Student: An arginine stands on a loop at one end of this site on MsrB, a peptide methionine sulfoxide reductase. The target's sequence is: MQKVVKSNDEWRKALTPEQYEITRQKGTERPFSGKYYDWKEKGIYRCVGCGNPLFSSKTKYDSGSGWPSYYAPYSEESVSEASDNSHDMVRTEVMCQRCGAHLGHVFKDGPPPTGLRYCINSLALQFASANDKESG

The starting minibinder is: QNEKKRILSVEIDYEIRLQYMKAKGFNAKELKKLYKEMKKALKDGDLKNFKKKMKQVKKLFIKANKKEDELKAKQ

Here is the predicted structure of the unmutated complex.
Amino acid sequence: MQKVVKSNDEWRKALTPEQYEITRQKGTERPFSGKYYDWKEKGIYRCVGCGNPLFSSKTKYDSGSGWPSYYAPYSEESVSEASDNSHDMVRTEVMCQRCGAHLGHVFKDGPPPTGLRYCINSLALQFASANDKESG
Amino acid sequence: QNEKKRILSVEIDYEIRLQYMKAKGFNAKELKKLYKEMKKALKDGDLKNFKKKMKQVKKLFIKANKKEDELKAKQ
Repeated sequence: MQKVVKSNDEWRKALTPEQYEITRQKGTERPFSGKYYDWKEKGIYRCVGCGNPLFSSKTKYDSGSGWPSYYAPYSEESVSEASDNSHDMVRTEVMCQRCGAHLGHVFKDGPPPTGLRYCINSLALQFASANDKESG
Repeated sequence: QNEKKRILSVEIDYEIRLQYMKAKGFNAKELKKLYKEMKKALKDGDLKNFKKKMKQVKKLFIKANKKEDELKAKQ
């Protein structure tokens, strides 16, 4: 997998201010405000910055949290993890493996088969519908 | 077993939402009250009341989000 590396100025030009804040400055979107927390369409959620496939609708579930939730990444090349001790919490940060975009966090309160909950900012994602190819 | 997972989820979500409210300077008293009641409902096996309180938390954030948007539109 080839990494995507851009300067901060290049990311600012490629992203909206809100997308930049989330993905490059580790922001968190408001609960129940994002496009995807209650989204039900079938397809693939790609990194908003680099297009890397991050999550499939097949692993998405309704956690009630106010953010989109997934029990597994799309593939082994989708995400990376790091410890995050910010905001007086110990959490595991989840990032796009290709471009390093901050996506959200992963917790161990998720459903089978993994027991994991990837709690992800909608602003870090771009949904690609399975049906778009047939309509085109 | 499922109740233990639900309690864990409640605690995780509470901490995230509390940190969000503190960062925005919002008063968290109602959030704290609702989460205390949600944990009690789970421990009592009262899933109906638990779901009711979850809906109230959602409404609290929807209202706060709308208020923030209205203030931005006036500026």

How do they meet?

Tutor: That arginine is the target's Arg30, which meets binder helix 3 along with its neighbours Pro31 and Phe32. Helix 1 runs from the target's Asp109, across Phe107 and Trp67, to the same loop. Every structure and outcome here is computed, and none is measured.

Student: Take binder aspartate 13 to serine with isoleucine 62 to threonine. Asp13 touches the target's Ser65 and forms a salt bridge with its Arg117, while Ile62 only grazes its Phe32. Is predicted binding diminished?

Tutor: Yes, diminished, and no reliable pose emerges. The lost charge pair may be responsible, but the changes aren't separated. The starting design remains the current lead, on which each variant is built.

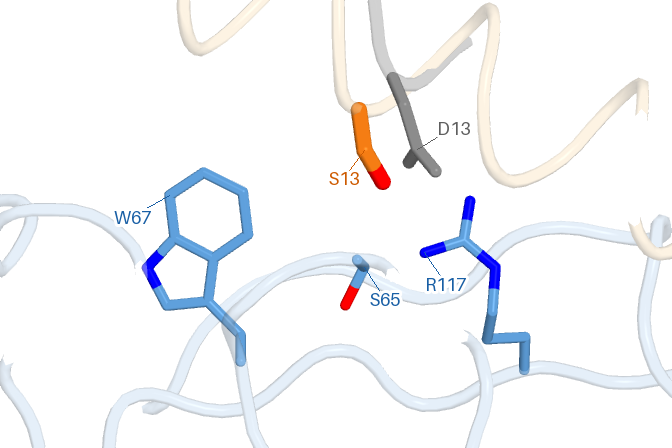
Aspartate 13 to serine near target Ser65, Trp67 and Arg117, with the old side chain gray, the new one orange and target residues blue. The close-ups each come from a single predicted structure, whose polar contacts are dashed; a bond that most other predictions lack is treated as absent in the text.

Student: Binder Arg17, on helix 1, lies against the target's Phe32 and Ser65 and hydrogen-bonds to its backbone at Gly64 and Ser65. Should arginine 17 to phenylalanine count as a predicted gain of binding?

Tutor: No, it is predicted to lose binding, and its placement is uncertain. A phenyl ring cannot donate those hydrogen bonds, which probably matters.

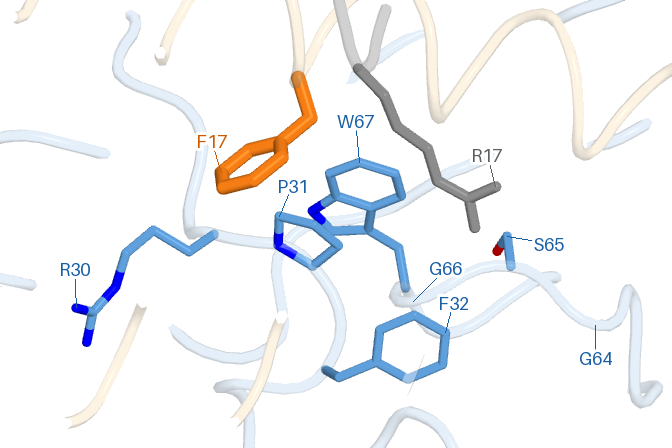
Arginine 17 to phenylalanine beside target Phe32, Gly64 and Ser65.

Student: On helix 3, Asn65 rests against the target's Arg30, hydrogen-bonds to it through its own backbone, and also bonds to the backbone of target Pro31. Binder Glu68 pairs with Arg30's charge. What affinity change is expected for asparagine 65 to aspartate with glutamate 68 to methionine?

Tutor: A large predicted decrease, with no dependable pose. Removing a hydrogen-bond donor and a salt bridge together may loosen the hold on this loop.

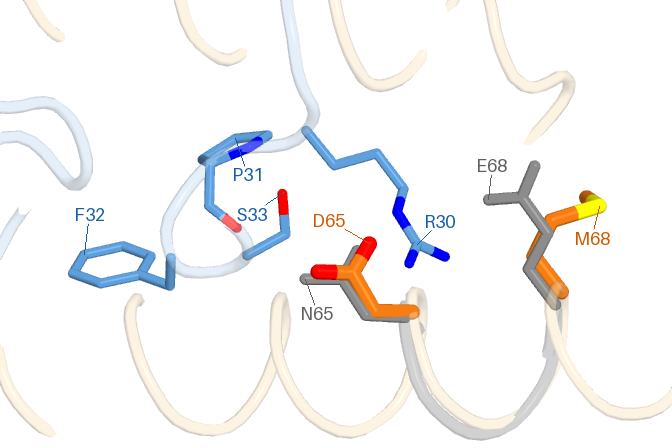
Asparagine 65 to aspartate and glutamate 68 to methionine, overlaid on the earlier pose near target Arg30 and Pro31.

Student: Binder Ser9 touches and hydrogen-bonds to the target's Asp109, while Asn65 holds its Arg30 loop. With serine 9 to tyrosine and asparagine 65 to arginine, would the modelled binder hold more firmly?

Tutor: No, far less firmly in the prediction, which cannot settle on a pose. Arginine may repel the target's Arg30, though the bulky tyrosine could also contribute.

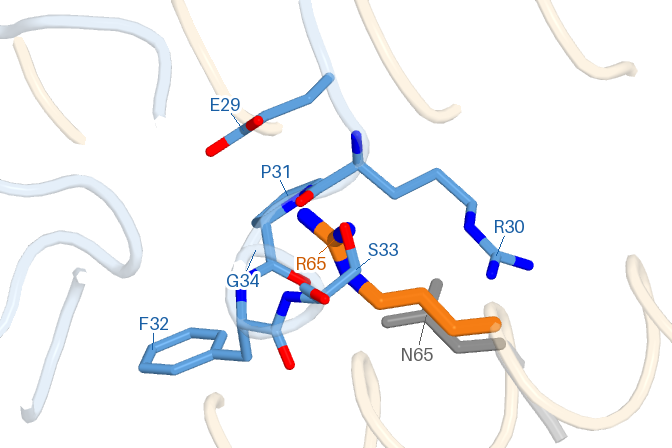
Asparagine 65 to arginine, overlaid on the earlier pose near target Arg30 and Pro31.

Student: Is predicted binding diminished by asparagine 65 to glutamate alone, at that same contact with target Arg30 and Pro31?

Tutor: Yes, greatly, and the binder cannot be placed reliably. Glutamate complements arginine's charge, but it is longer than asparagine and presumably cannot replace the hydrogen bond to the target's backbone.

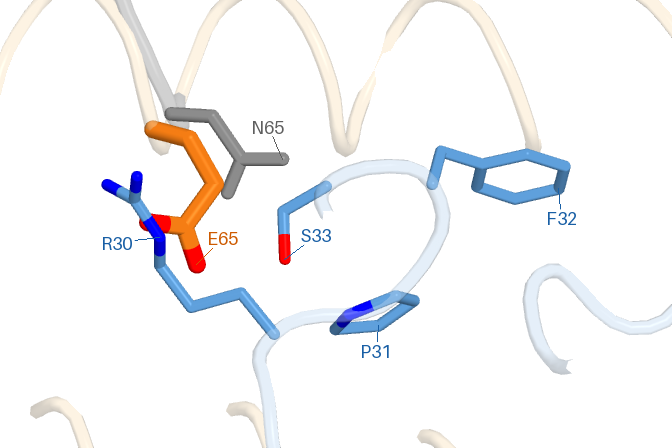
Asparagine 65 to glutamate, overlaid on the earlier pose near target Arg30 and Pro31.

Student: Aspartate 13 to proline with asparagine 65 to aspartate alters the partners of the target's Arg117 and Arg30. Is that a predicted gain of binding?

Tutor: No, a large loss, without a trustworthy pose. Proline removes the salt bridge and may distort helix 1, but its share of the loss is unknown.

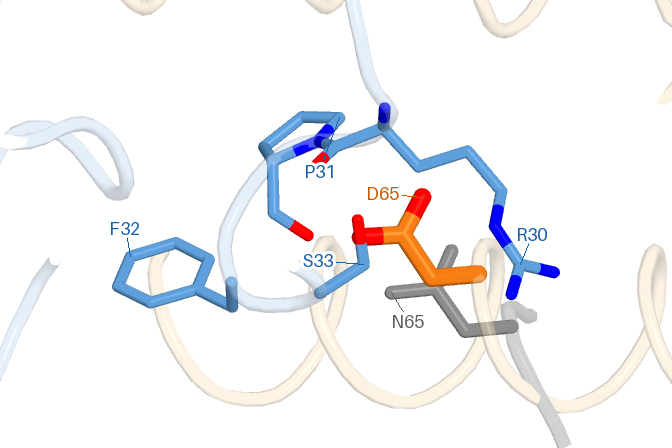
Asparagine 65 to aspartate, overlaid on the earlier pose beside target Arg30, Pro31 and Phe32.

Student: Binder Tyr20 leans on the target's Arg30 and Pro31, and binder Asp69 forms a salt bridge with that arginine. What affinity change is expected for tyrosine 20 to histidine with aspartate 69 to asparagine?

Tutor: A steep predicted decrease, with the pose unresolved. A smaller ring and a neutralized charge may leave the target's Arg30 less well held by both helices.

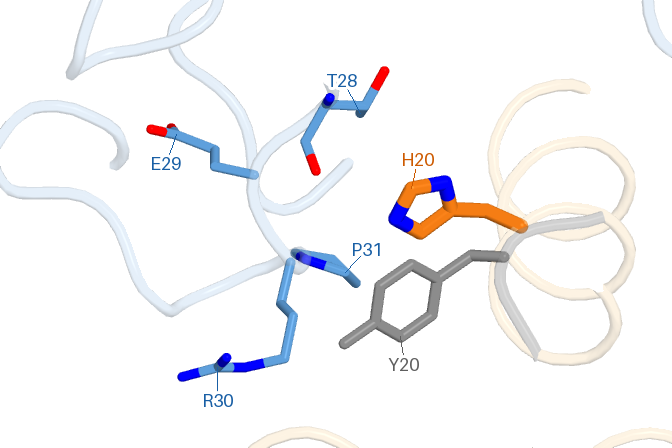
Tyrosine 20 to histidine near target Glu29, Arg30 and Pro31.

Student: Binder Phe61 covers the target's Pro31 and Phe32, sharing the proline with Tyr20. Would tyrosine 20 to glutamate with phenylalanine 61 to leucine give a firmer predicted hold?

Tutor: No, a much weaker one, with no clear placement. Aromatic rings sit well against proline, so losing both plausibly removes useful packing.

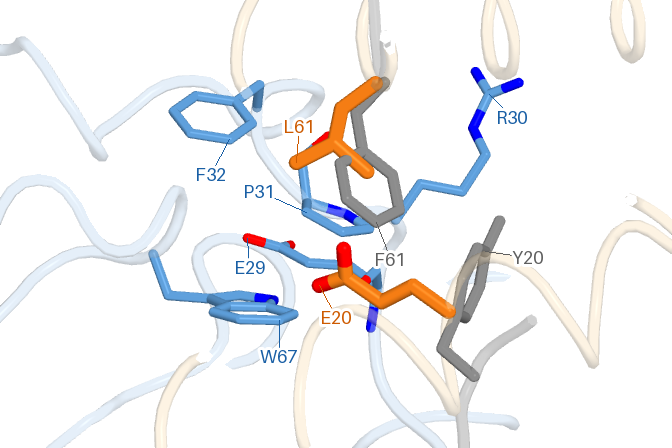
Tyrosine 20 to glutamate and phenylalanine 61 to leucine, overlaid on the earlier pose near target Arg30, Pro31 and Phe32.

Student: What about asparagine 65 to aspartate by itself, replacing the amide beside target Arg30 and Pro31? Is computed binding diminished?

Tutor: Yes, diminished. Asp65 still touches the target's Arg30 and forms a salt bridge with it, but asparagine's hydrogen bonds disappear, as does binder Asp69's bridge. Binder Arg17 and Tyr20 pick up contacts with target Pro31 and Glu29, respectively. Apparently one salt bridge merely replaces another, at the cost of the hydrogen bonds.

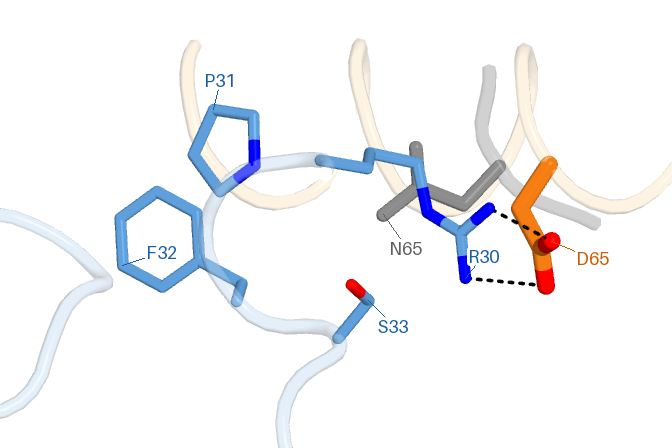
Asparagine 65 to aspartate beside target Arg30 and Pro31.

Student: Binder Phe61 lies on target Pro31 and Phe32, and Ile62 just brushes the latter. Should phenylalanine 61 to valine with isoleucine 62 to tyrosine count as a predicted gain?

Tutor: No, predicted binding falls sharply, and no pose is convincing. A ring at position 62 points in a different direction around the helix, so it probably cannot stand in for Phe61.

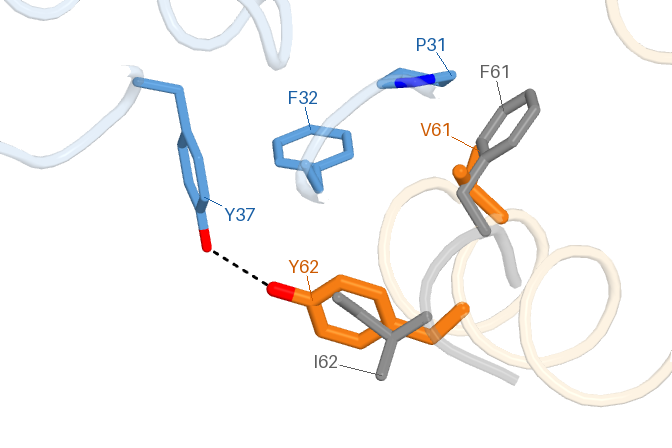
Phenylalanine 61 to valine and isoleucine 62 to tyrosine near target Pro31, Phe32 and Tyr37.

Student: What affinity change is expected for serine 9 to glutamine, given serine's hydrogen bond to the target's Asp109?

Tutor: A predicted increase. Gln9 lies against the target's Asp109 and Arg117 and hydrogen-bonds to its Ser63 backbone instead. The longer polar side chain seems to reach a useful partner, although binder Lys5 loses its bond to the backbone of target Gly110. This variant becomes the current lead.

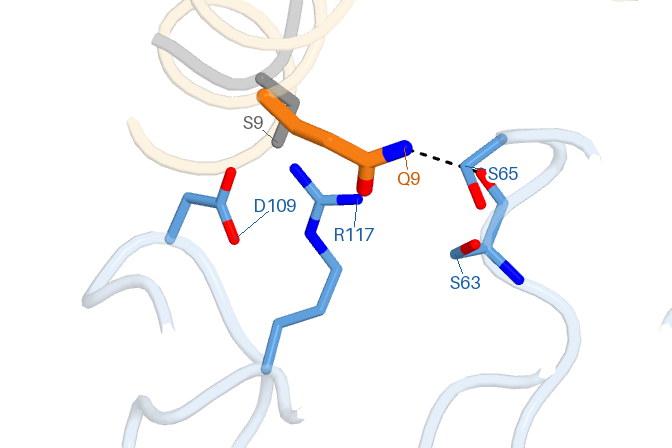
Serine 9 to glutamine among target Ser63, Asp109 and Arg117.

Student: Binder Tyr14 has no consistent target contact, while Arg17 bonds to the target's Gly64 and Ser65 backbone. With tyrosine 14 to tryptophan and arginine 17 to phenylalanine, would the predicted hold be firmer?

Tutor: No, far weaker than the current lead's, and the pose is uncertain. Losing those hydrogen bonds is a likely cause, with tryptophan's role unclear.

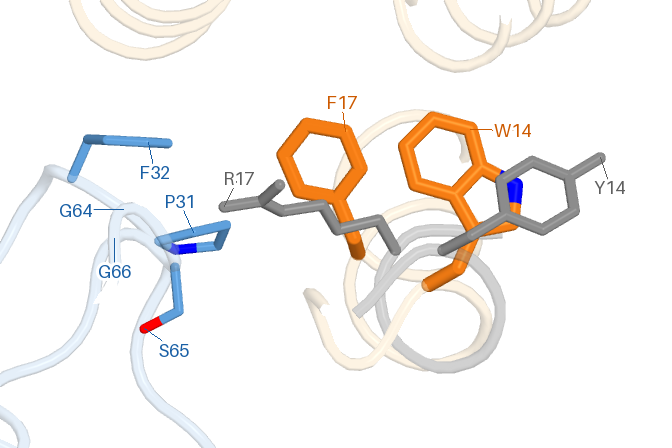
Arginine 17 to phenylalanine and tyrosine 14 to tryptophan, with target Phe32, Gly64 and Ser65.

Student: And arginine 17 to phenylalanine alone, at those same backbone contacts in the current lead? Is predicted binding diminished?

Tutor: Yes, severely, again with no reliable placement. Phenylalanine is enough to cause the loss, probably because it leaves the target's backbone carbonyls without a donor.

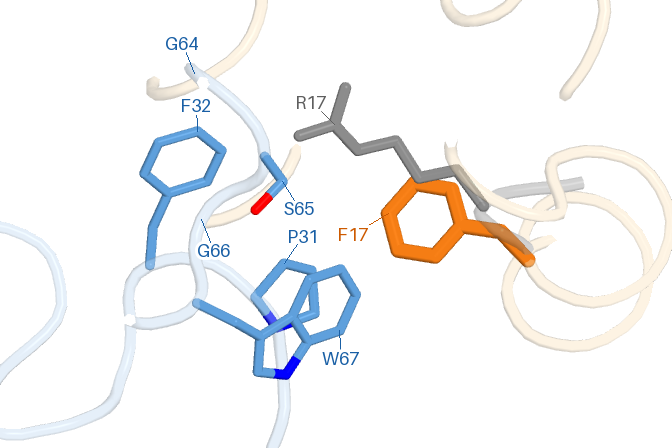
Arginine 17 to phenylalanine near target Gly64, Ser65 and Trp67.

Student: In the current lead, Ile16 nestles against the target's Trp67, Met89 and Phe107, and Arg17 meets its Phe32, Gly64 and Ser65. Should isoleucine 16 to arginine with arginine 17 to lysine count as a predicted gain?

Tutor: Yes, it is predicted to gain binding. Arg16 keeps contact with target Trp67 and Phe107, though not Met89. Lys17 touches target Pro31 and Trp67 and retains the Ser65 backbone bond, while binder Asp13 gains contact with Ser65. The long side chains may fit well against these rings, but Arg16 also approaches the like charges of target Arg91 and Arg117, so the contacts don't fully explain the result. Neither change can be credited alone, and both join Gln9 in the current lead.

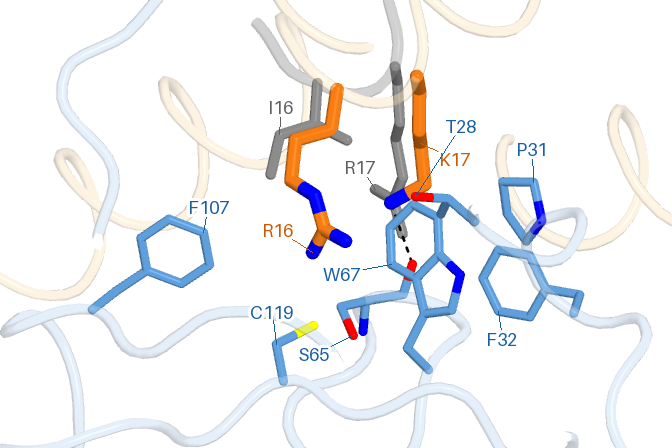
Isoleucine 16 to arginine and arginine 17 to lysine among target Pro31, Ser65, Trp67 and Phe107.

Student: What affinity change is expected for tyrosine 14 to tryptophan with lysine 17 to phenylalanine? Tyr14 still lacks a steady partner, and Lys17 meets target Pro31, Trp67 and Ser65.

Tutor: A large predicted decrease, with no settled pose. The missing donor at binder position 17 is again a plausible cause.

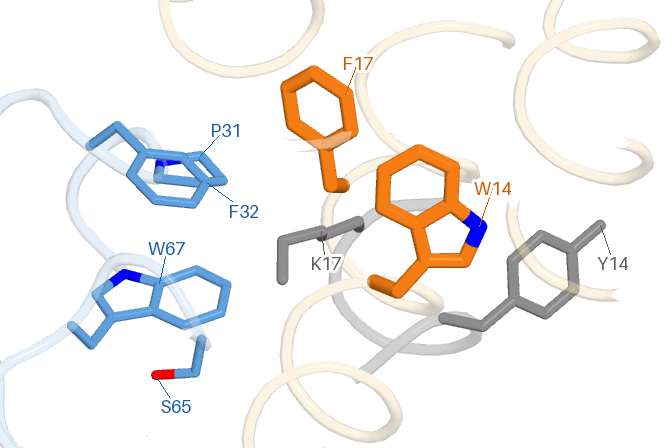
Lysine 17 to phenylalanine and tyrosine 14 to tryptophan, overlaid on the earlier pose with target Pro31, Ser65 and Trp67.

Student: Would lysine 17 to phenylalanine alone, at the bond to the target's Ser65 backbone, give a firmer modelled hold?

Tutor: No, a far weaker one, and placement stays doubtful. Despite the target's nearby rings, this position seems to need a flexible, positively charged hydrogen-bond donor.

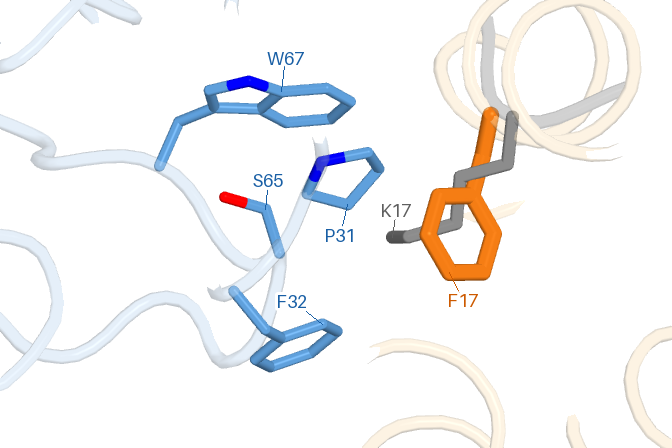
Lysine 17 to phenylalanine, overlaid on the earlier pose near target Phe32, Ser65 and Trp67.

Student: Binder Asn65 still bonds to the target's Arg30 and Pro31. Is predicted binding diminished by asparagine 65 to lysine?

Tutor: Yes, greatly, with no credible pose. Lysine can donate hydrogen bonds, but is probably too long here and brings positive charge beside the target's arginine.

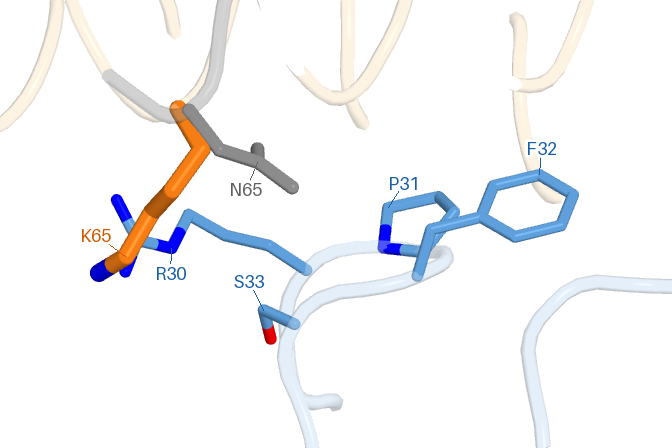
Asparagine 65 to lysine, overlaid on the earlier pose near target Arg30 and Pro31.

Student: Neither binder Arg6, on helix 1, nor Tyr35, on helix 2, contacts the target consistently. Is arginine 6 to methionine with tyrosine 35 to phenylalanine a predicted gain?

Tutor: No, a large loss. Neither new residue makes steady contact either, yet binder Asp13 loses touch with target Ser65, and binder Lys58 with target Tyr37. Direct contacts don't explain this, though the helices may shift.

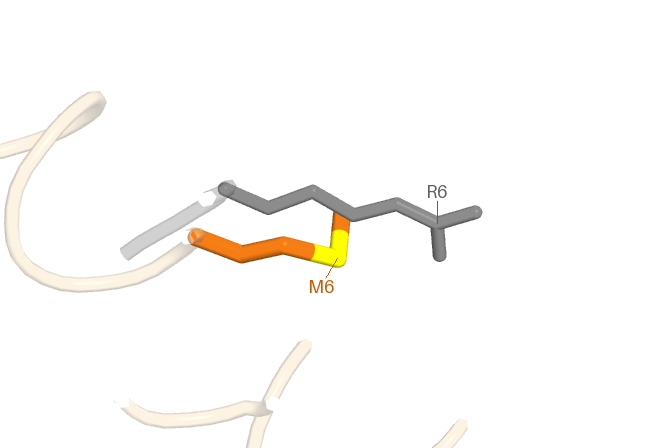
Arginine 6 to methionine, with the old binder overlaid on the new pose and no target residue close enough to draw.

Student: Which design comes out best overall?

Tutor: The one carrying serine 9 to glutamine, isoleucine 16 to arginine and arginine 17 to lysine. It is predicted to bind far better than the start, with a confidently modelled interface. Its sequence is: QNEKKRILQVEIDYERKLQYMKAKGFNAKELKKLYKEMKKALKDGDLKNFKKKMKQVKKLFIKANKKEDELKAKQ

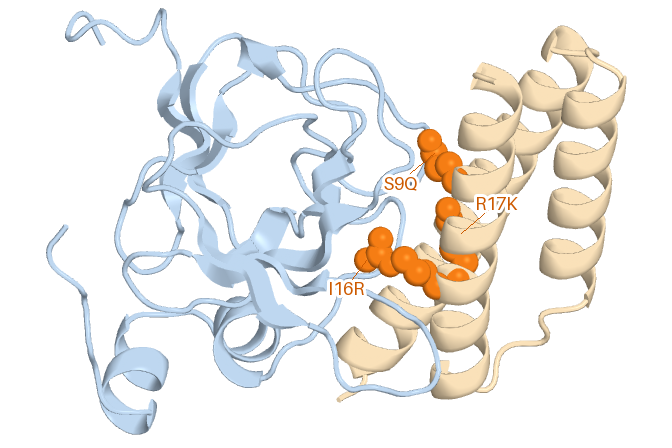
The final complex, with the target pale blue, the binder pale orange and the changed side chains Gln9, Arg16 and Lys17 as orange spheres.

Student: So what does this target want from a binder?

Tutor: Around the target's Arg30, Pro31 and Phe32, the predictions favor a short neutral amide at binder position 65, where asparagine beats aspartate, glutamate and lysine. They also favor keeping aromatic rings at 20 and 61 and acidic side chains at 68 and 69, although that evidence comes from paired changes.

Along helix 1, they favor glutamine at 9, reaching the target's Ser63 backbone, and lysine or arginine at 17, bonding to its Ser65 backbone. Position 16 covers the target's Trp67 and Phe107, where arginine does well alongside Lys17. Aspartate at 13 seems worth keeping opposite the target's Arg117, again judging from paired changes.

They disfavor phenylalanine at 17 and either charge at 65, which suggests that hydrogen bonds to this target's loop backbones are hard to replace. Even binder positions without steady contact, such as 6 and 35, cannot be assumed free to change.